Client: The target is an HPt domain-containing protein from an unclassified Pseudomonas, and the chain shown may be only one domain of it. HPt domains relay phosphoryl groups in bacterial signalling.
Target sequence: MDSFFRYAQYHDVIFPDGMGDSKRLVAGFKGAECAVSAVKYLARGDRGRLLMFIQQVRSVNRSDVDVLLAAVDARDRIWVAKCAHKILGSAGVFKYESLVKHCGFMESACVNESWVVLVELSKRIKWLICQLDKSLAVLIAEEN
Starting design, a 66-residue minibinder: MKKKSKSSSKEKEIEKAKKQYDKTADKQRKVVKEILKNDDPDKVFELFQLLLSLNILFKEIIKLSR

The two are predicted to dock like this:
Amino acid sequence: MDSFFRYAQYHDVIFPDGMGDSKRLVAGFKGAECAVSAVKYLARGDRGRLLMFIQQVRSVNRSDVDVLLAAVDARDRIWVAKCAHKILGSAGVFKYESLVKHCGFMESACVNESWVVLVELSKRIKWLICQLDKSLAVLIAEEN
Amino acid sequence: MKKKSKSSSKEKEIEKAKKQYDKTADKQRKVVKEILKNDDPDKVFELFQLLLSLNILFKEIIKLSR
Repeated sequence: MDSFFRYAQYHDVIFPDGMGDSKRLVAGFKGAECAVSAVKYLARGDRGRLLMFIQQVRSVNRSDVDVLLAAVDARDRIWVAKCAHKILGSAGVFKYESLVKHCGFMESACVNESWVVLVELSKRIKWLICQLDKSLAVLIAEEN
Repeated sequence: MKKKSKSSSKEKEIEKAKKQYDKTADKQRKVVKEILKNDDPDKVFELFQLLLSLNILFKEIIKLSR
């Protein structure tokens, strides 16, 4: 009961970019768009490097979802936290603020939040990663 | 139903993989800091290699732990 109550209040904190602002929730797609812009910036105008970065980001992101969900399925809080911390670092490099926030909260939540909370966080993190993957797929189609 | 002699060898493999994971994770954190400081695109390639290595190591650890 206390964990559920904290989760409900925490849900407002976790999703500030989308929960209290419908334009900010739509800007969550702009958050993925900002991450696309960061990938383009790091490529420094080199089209070959850009395509290689996009392919690598998509590959790592798919693998990150797989390992995070595997750690959650194993009910291993230590490994869930390690996976969240790893995703947080790369999300920071690509300026994906919403993903950084969710991974940071998941890492903290591993201390004593219920598995109901951790499972829901993992679904939200997966959704955020999928949004970036979709945006990168559009970018690949535009560049070809 | 404990199999200490066999689990001891498997435990050594798991410990080795966990140690390598932690070492690789330390490198990943340092590379992230370098990229955020310098925006170095060559370090971005290094970051991808580290991230893939971490995921391979994690999958090995989970497989060995089952």
Which part of the target does the binder cover?

Consultant: A mostly helical surface. Its greasy part includes the target's L42, F53, V57, V60, V67, W79, V93 and F94; its polar part includes R49, S63, D64, K82, H85, K86 and S90. Two binder helices cover it, joined by a short loop near target R44. The poses are models, and each outcome is a computed shift in binding that no experiment has tested.

Client: The first trial joins three mutations, K18L/Q28E/N55L. On helix 1, K18 rests on target W79 and the Q28 side chain hydrogen-bonds to the backbone of K86. On helix 2, N55 hydrogen-bonds to S63, D64 and K86 and also touches V67. What happens?

Consultant: Predicted affinity decreases sharply, and the working design stays as it is. The model gives no reliable placement for the variant, so there are no new contacts to read. One plausible factor is that leucine cannot replace asparagine's hydrogen bonds, but the trial doesn't separate the three.

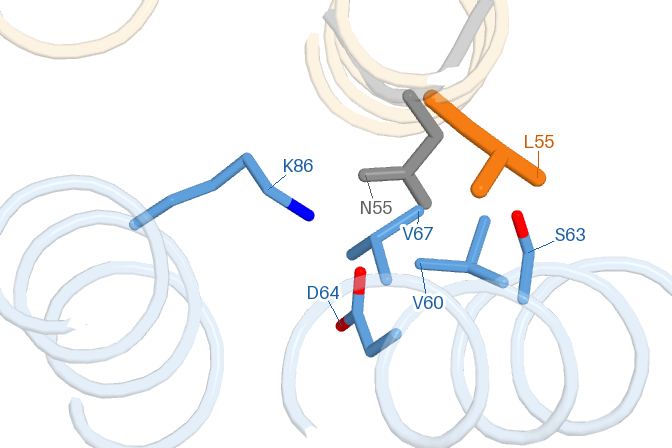
N55L laid onto the earlier design's pose, near target V60, S63, D64, V67 and K86, with the old side chain gray, the new one orange and the target blue. The close-ups each come from a single predicted structure, whose polar contacts are dashed; the description keeps to bonds found in a majority of the models.

Client: Next is K59E alone. K59 is on helix 2, against target V67. Does reversing its charge matter?

Consultant: Hardly: the variant ranks about level with the working design, which is kept. E59 has only marginal contact with V67. The lysine probably contributes little here, since its charge has no partner among the modelled contacts.

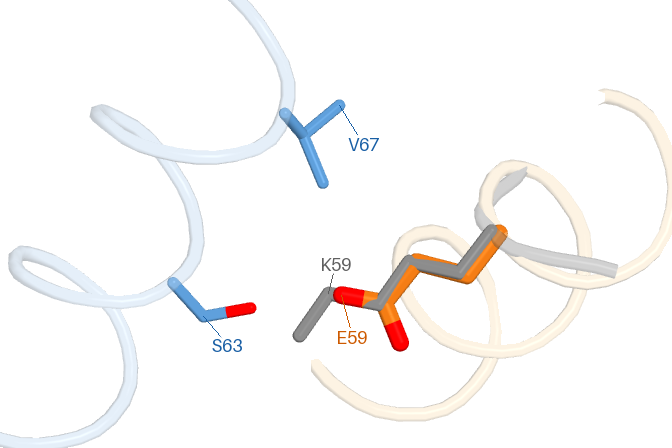
K59E beside target S63 and V67.

Client: N55 returns, this time by itself, as N55D. The two side chains are nearly the same size, but aspartate is an acid. How does it fare, given the bonds to target S63, D64 and K86?

Consultant: It is expected to be a far weaker binder, so N55 stays. Again the model offers no trustworthy pose. Aspartate would bring a negative charge close to the target's own acid, D64, and that repulsion may outweigh any attraction to K86.

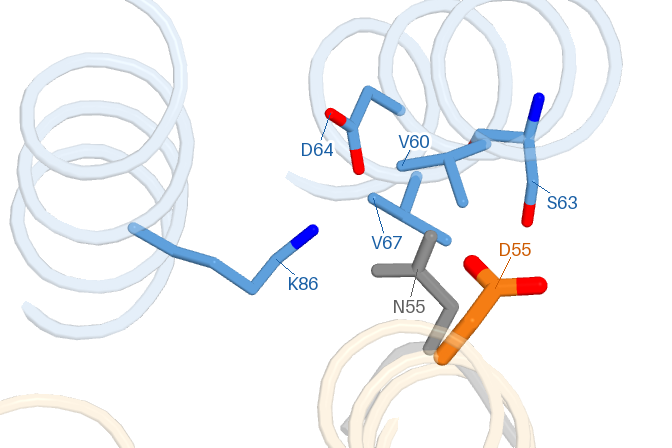
N55D laid onto the earlier design's pose, near target V60, S63, D64, V67 and K86.

Client: The fourth trial is D39E/V44A/N55S. In the loop, D39 touches target Y41 and its backbone bonds to R44. V44, on helix 2, sits against L42 and F53, and N55 has the bonds already described.

Consultant: The trio underperforms in silico by a wide margin and is dropped. E39 still meets Y41 but loses the backbone bond to R44, A44 reaches only L42, and S55 bonds only to K86. Nearby, P41 and F45 both lose R49, and F45 loses M52 as well. Smaller side chains at 44 and 55 probably leave contacts unfilled, though the shares can't be divided.

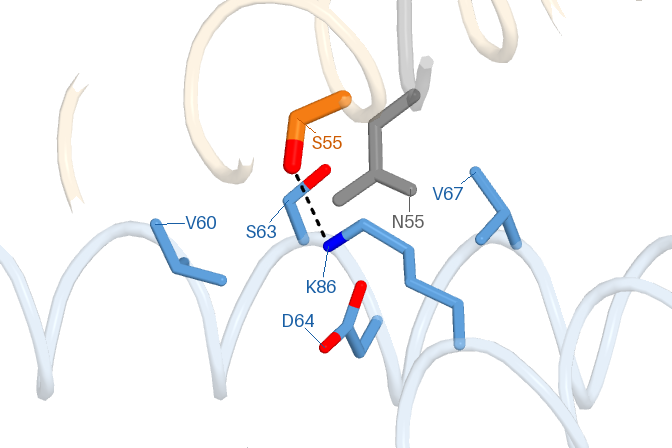
N55S near target V60, S63, D64, V67 and K86.

Client: Then Q28M/L54E/I61K. The Q28 side chain bonds to the backbone of target K86, L54 lies against K86, and I61 lies against W79.

Consultant: This one also ranks far worse, and the working design is unchanged. No dependable pose comes out, so the contacts can't explain the result. Methionine does lack the hydrogen-bonding group that glutamine uses, which may be part of the cost.

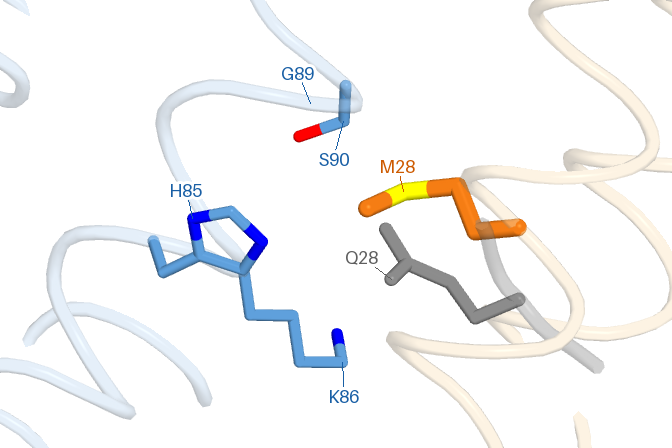
Q28M near target H85, K86, G89 and S90.

Client: L47M/L54F keeps both positions greasy. L47 touches target V93 and L54 touches K86. Is that a safe exchange?

Consultant: Not by these predictions: the pair is expected to reduce affinity greatly, and it is not carried forward. Yet M47 touches S90, V93 and F94, F54 keeps K86, and the L51 backbone gains a bond to K86. The visible loss is N55's bond to D64, which may matter but hardly accounts for so large a drop.

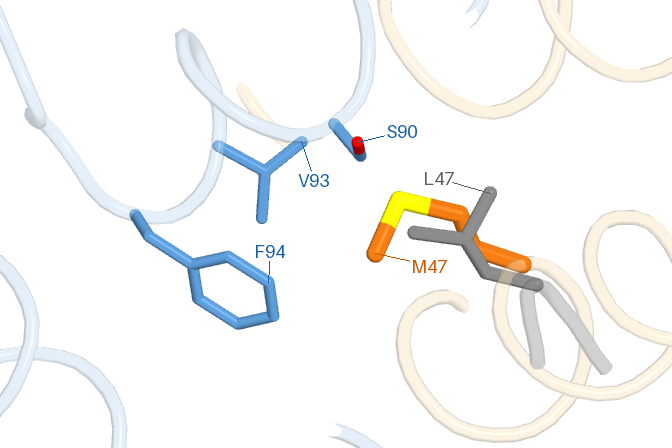
L47M near target S90, V93 and F94.

Client: Now the loop again, with D39G alone. D39 touches target Y41 and bonds to R44 through its backbone, and glycine has no side chain to offer.

Consultant: Predicted affinity increases, and D39G joins the working design. The contact with Y41 goes, the backbone bond to R44 stays, and neighbouring N38 adds a backbone bond to R44 of its own. Glycine's small size may give the loop the freedom to make both.

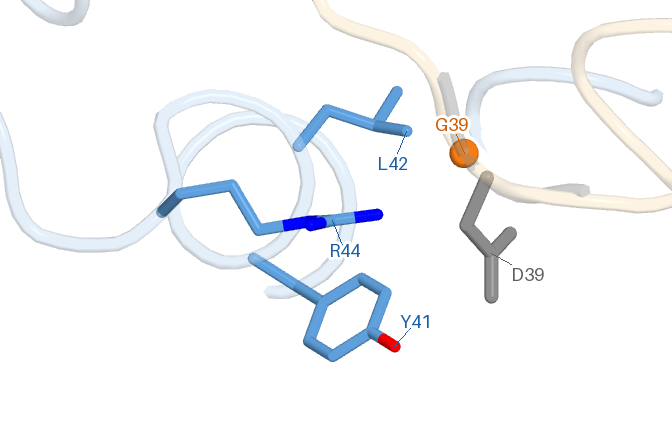
D39G near target Y41, L42 and R44.

Client: V44W tests the opposite of shrinking. V44 sits against target L42 and F53. Is there room for an indole?

Consultant: Apparently not, as the variant ranks far worse and V44 remains. W44 meets L42, V93 and F94 but no longer F53. L51 gains a backbone bond to K86, while N38 loses its bond to R44, and P41 and F45 lose R49. The likely reason is size: tryptophan seems too large to fit without disturbing its neighbours.

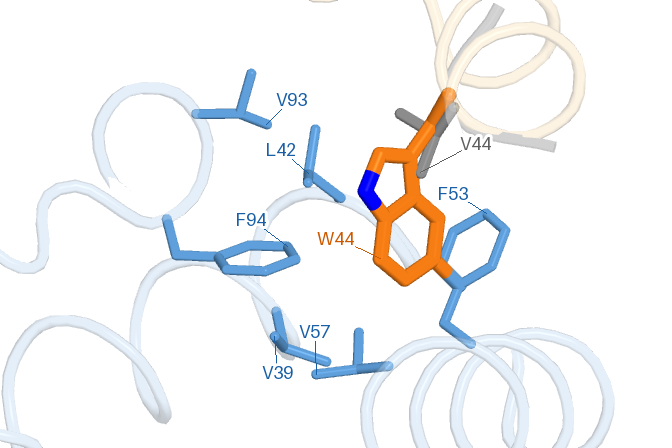
V44W near target V39, L42, F53, V57, V93 and F94.

Client: P41A/F45L/K59H trims the start of helix 2 and revisits K59. P41 touches target R49, F45 touches R49, M52 and F53, and K59 touches V67.

Consultant: Binding is predicted to be about the same, so the set isn't adopted. A41 keeps R49, L45 keeps only F53, H59 keeps V67, and the N38 backbone bond to R44 disappears. The main contact at each position survives in part, which may be why the losses cost so little.

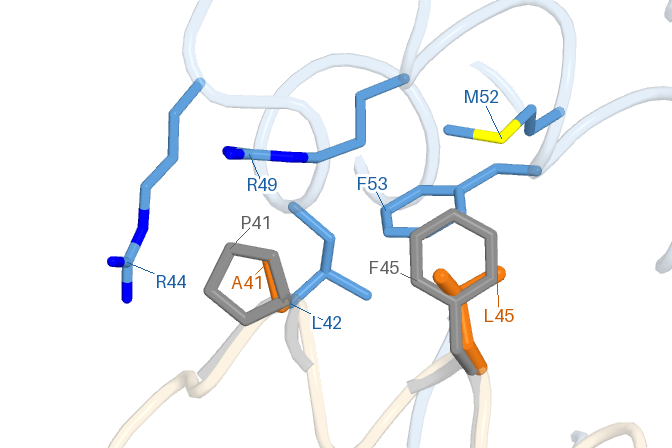
F45L and P41A near target L42, R44, R49, M52 and F53.

Client: A25M/F45T/I62L comes next. A25 on helix 1 and I62 on helix 2 have no steady target contact, while F45 still touches target R49, M52 and F53.

Consultant: The trio outperforms the working design in silico, and all three mutations are carried forward. M25 now lies against H85 and K86, and R29 gains a hydrogen bond to H85. T45 has only faint contact with M52 and F53, L62 grazes A70 and A74, and F58 loses A70. Methionine's longer side chain, able to reach the target where alanine could not, is a reasonable guess at the source, but the mutations are never tested apart.

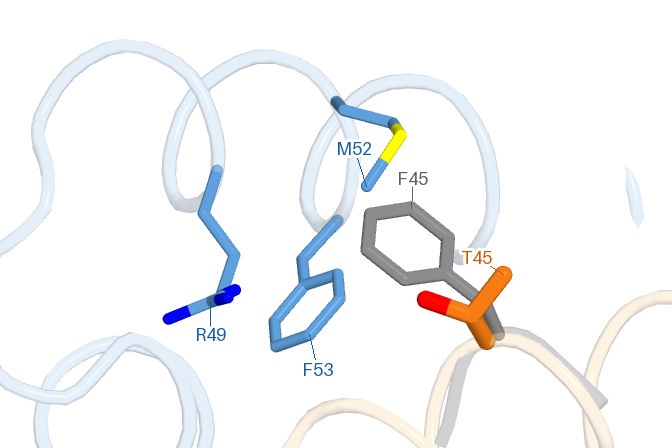
F45T near target R49, M52 and F53.

Client: Then V32A/D40H/F58N. V32 touches target G89 and V93, D40 has slight contact with R44, and F58 sits against V67, A71 and W79.

Consultant: It ranks worse, and the working design stands. A32 just reaches V93, H40 touches nothing steadily, and N58 keeps V67 and W79 but not A71. Some contacts appear elsewhere: K18 with W79, I35 with L42, and an L51 backbone bond to K86. They don't make up the difference, perhaps because two greasy side chains have given way to a smaller one and a polar one.

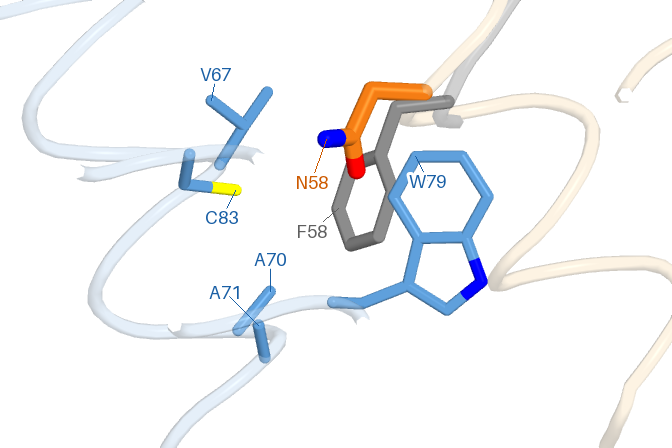
F58N near target V67, A70, A71, W79 and C83.

Client: R29E/L54I/L62D puts two acids into the binder. R29 hydrogen-bonds to target H85, L54 touches K86, and L62 grazes A70 and A74.

Consultant: The prediction barely moves, and the set is left out. E29 still hydrogen-bonds to H85, I54 still touches K86, and D62 loses its faint contacts. K18 meets W79, F58 regains A70, and L51 forms a backbone bond to K86. Glutamate is polar enough to keep the bond to histidine, which may explain why the charge reversal is tolerated.

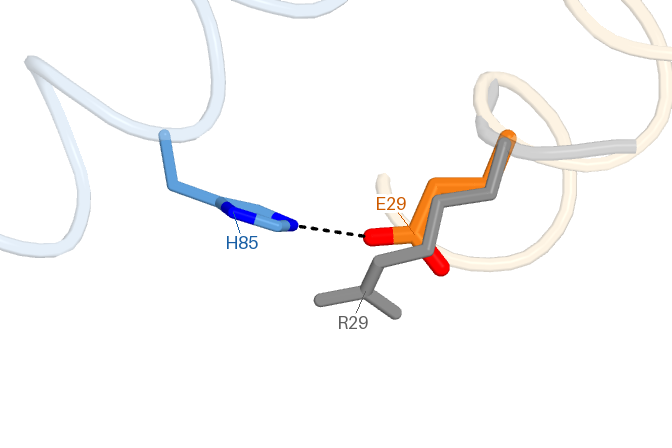
R29E near target H85.

Client: Y21M/F48L/F58L removes three aromatic rings. Y21 touches target W79; F48 touches F53, Q56, V57 and F94; F58 touches V67, A71 and W79.

Consultant: The variant is expected to be a weaker binder, and the rings stay. L48 keeps all four of its contacts, M21 adds K82, and L58 swaps A71 for C83 and K86. K18 reaches W79, Q28 reaches K86 and L62 reaches A70, but M25 loses K86 and R29 loses its bond to H85. The contact list alone doesn't settle it; losing broad aromatic surface is one possible cause.

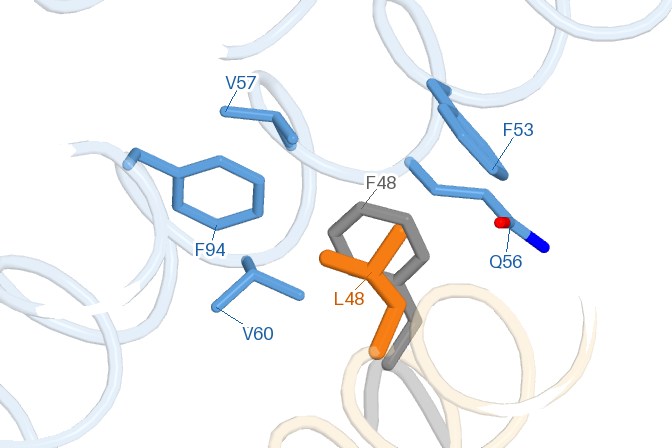
F48L near target F53, Q56, V57, V60 and F94.

Client: Y21Q/L47F/L51Y moves bulk to the middle of helix 2. Y21 touches target W79, L47 touches V93, and L51 touches V60, K86 and S90.

Consultant: Predicted affinity falls a long way, so none of it is kept. On paper the contacts grow: Y51 touches V60, D64, K86 and S90 and hydrogen-bonds to D64 and to the backbone of K86, F47 touches S90, V93 and F94, and Q21 keeps W79. F58 gains K82 and K86 but loses A71, L62 gains A70, and N55 loses V67. The added bulk may crowd this stretch, though that is only an inference.

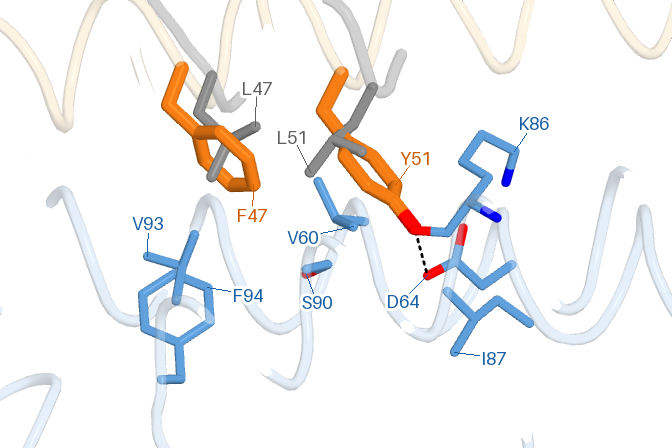
L51Y and L47F near target V60, D64, K86, I87, S90, V93 and F94.

Client: Position 51 comes up again in K10R/L51D. K10 has no steady target contact, and L51 still touches target V60, K86 and S90. Can an acid replace a leucine there?

Consultant: Yes, by the model's account: the pair ranks better and becomes part of the working design. D51 forms a salt bridge with K86, a backbone bond to K86 and a hydrogen bond to S90, while still touching V60. R29 gains contact with H85 and a bond to its backbone, and L47 gains S90. Opposite charges at D51 and K86 probably help. R10 touches nothing, but it was not tested separately.

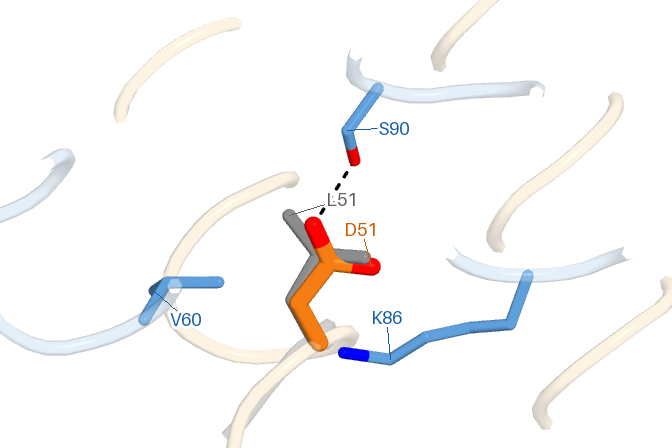
L51D near target V60, K86 and S90.

Client: I35V is a small trim on helix 1, where I35 touches target V93.

Consultant: Its rank is essentially unchanged, and I35 is retained. V35 keeps V93, and L36 now touches it too. The two side chains are alike in shape and greasiness, which fits so small an effect.

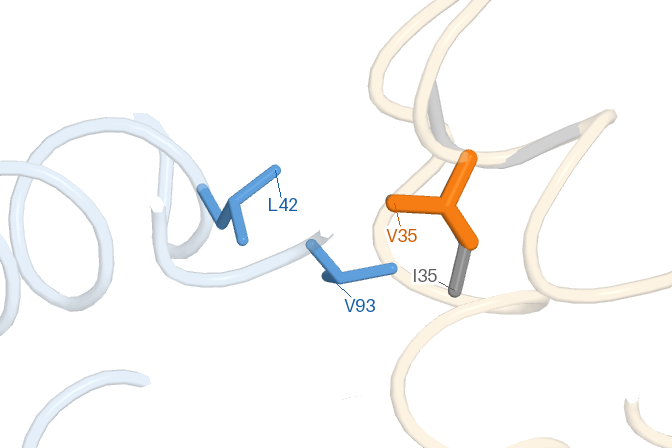
I35V near target L42 and V93.

Client: The last is L52S, which puts a small polar group where L52 touches target V60.

Consultant: Again there is no clear change, so L52 stays. S52 has no steady contact, and F48 loses V60 as well. The contacts would suggest some cost, and they don't explain why none is predicted.

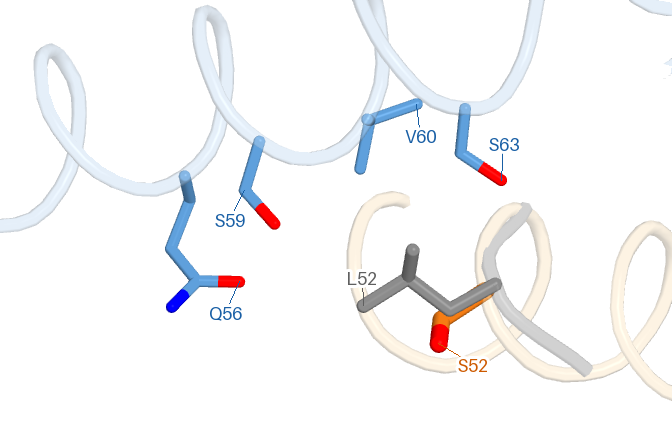
L52S near target Q56, S59, V60 and S63.

Client: Which design is best overall, and what does this target want from a binder?

Consultant: The best is the working design after K10R/L51D, which also carries D39G and A25M/F45T/I62L. It ranks far better than the start.
Final design: MKKKSKSSSREKEIEKAKKQYDKTMDKQRKVVKEILKNGDPDKVTELFQLDLSLNILFKEILKLSR

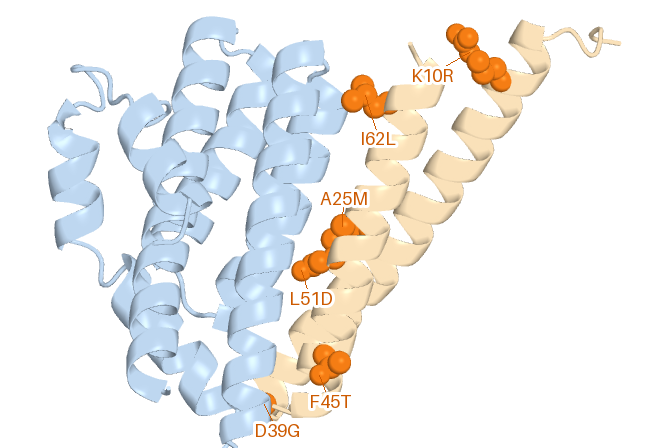
The whole final complex, target pale blue and binder pale orange, with the side chains that differ from the start as orange spheres.

Consultant: The predictions favor asparagine at binder position 55 above all. N55D fails alone, and leucine and serine appear only in sets that fall far behind. The site there offers both D64 and K86, which suits a neutral side chain that can hydrogen-bond. At 51 they favor an acid that can pair with K86, and disfavor tyrosine, though both verdicts come from combined mutations.

Position 44 wants a mid-sized greasy side chain: tryptophan alone is much worse, and alanine appears in a losing set. Leucine at 47 and aromatics at 21, 48 and 58 also look worth keeping, with less certainty, because their replacements were always tested in company. The same doubt covers Q28, whose replacements both sit in sets that rank far worse, and M25, which arrives in a better one.

In the loop, glycine at 39 is favored on its own evidence, with backbone bonds to R44 nearby. Positions 35, 52 and 59 tolerate the single changes tried, so they offer room for other needs. What to avoid is a negative charge at 55, oversized side chains in the middle of helix 2, and the assumption that more contacts mean a stronger predicted binder.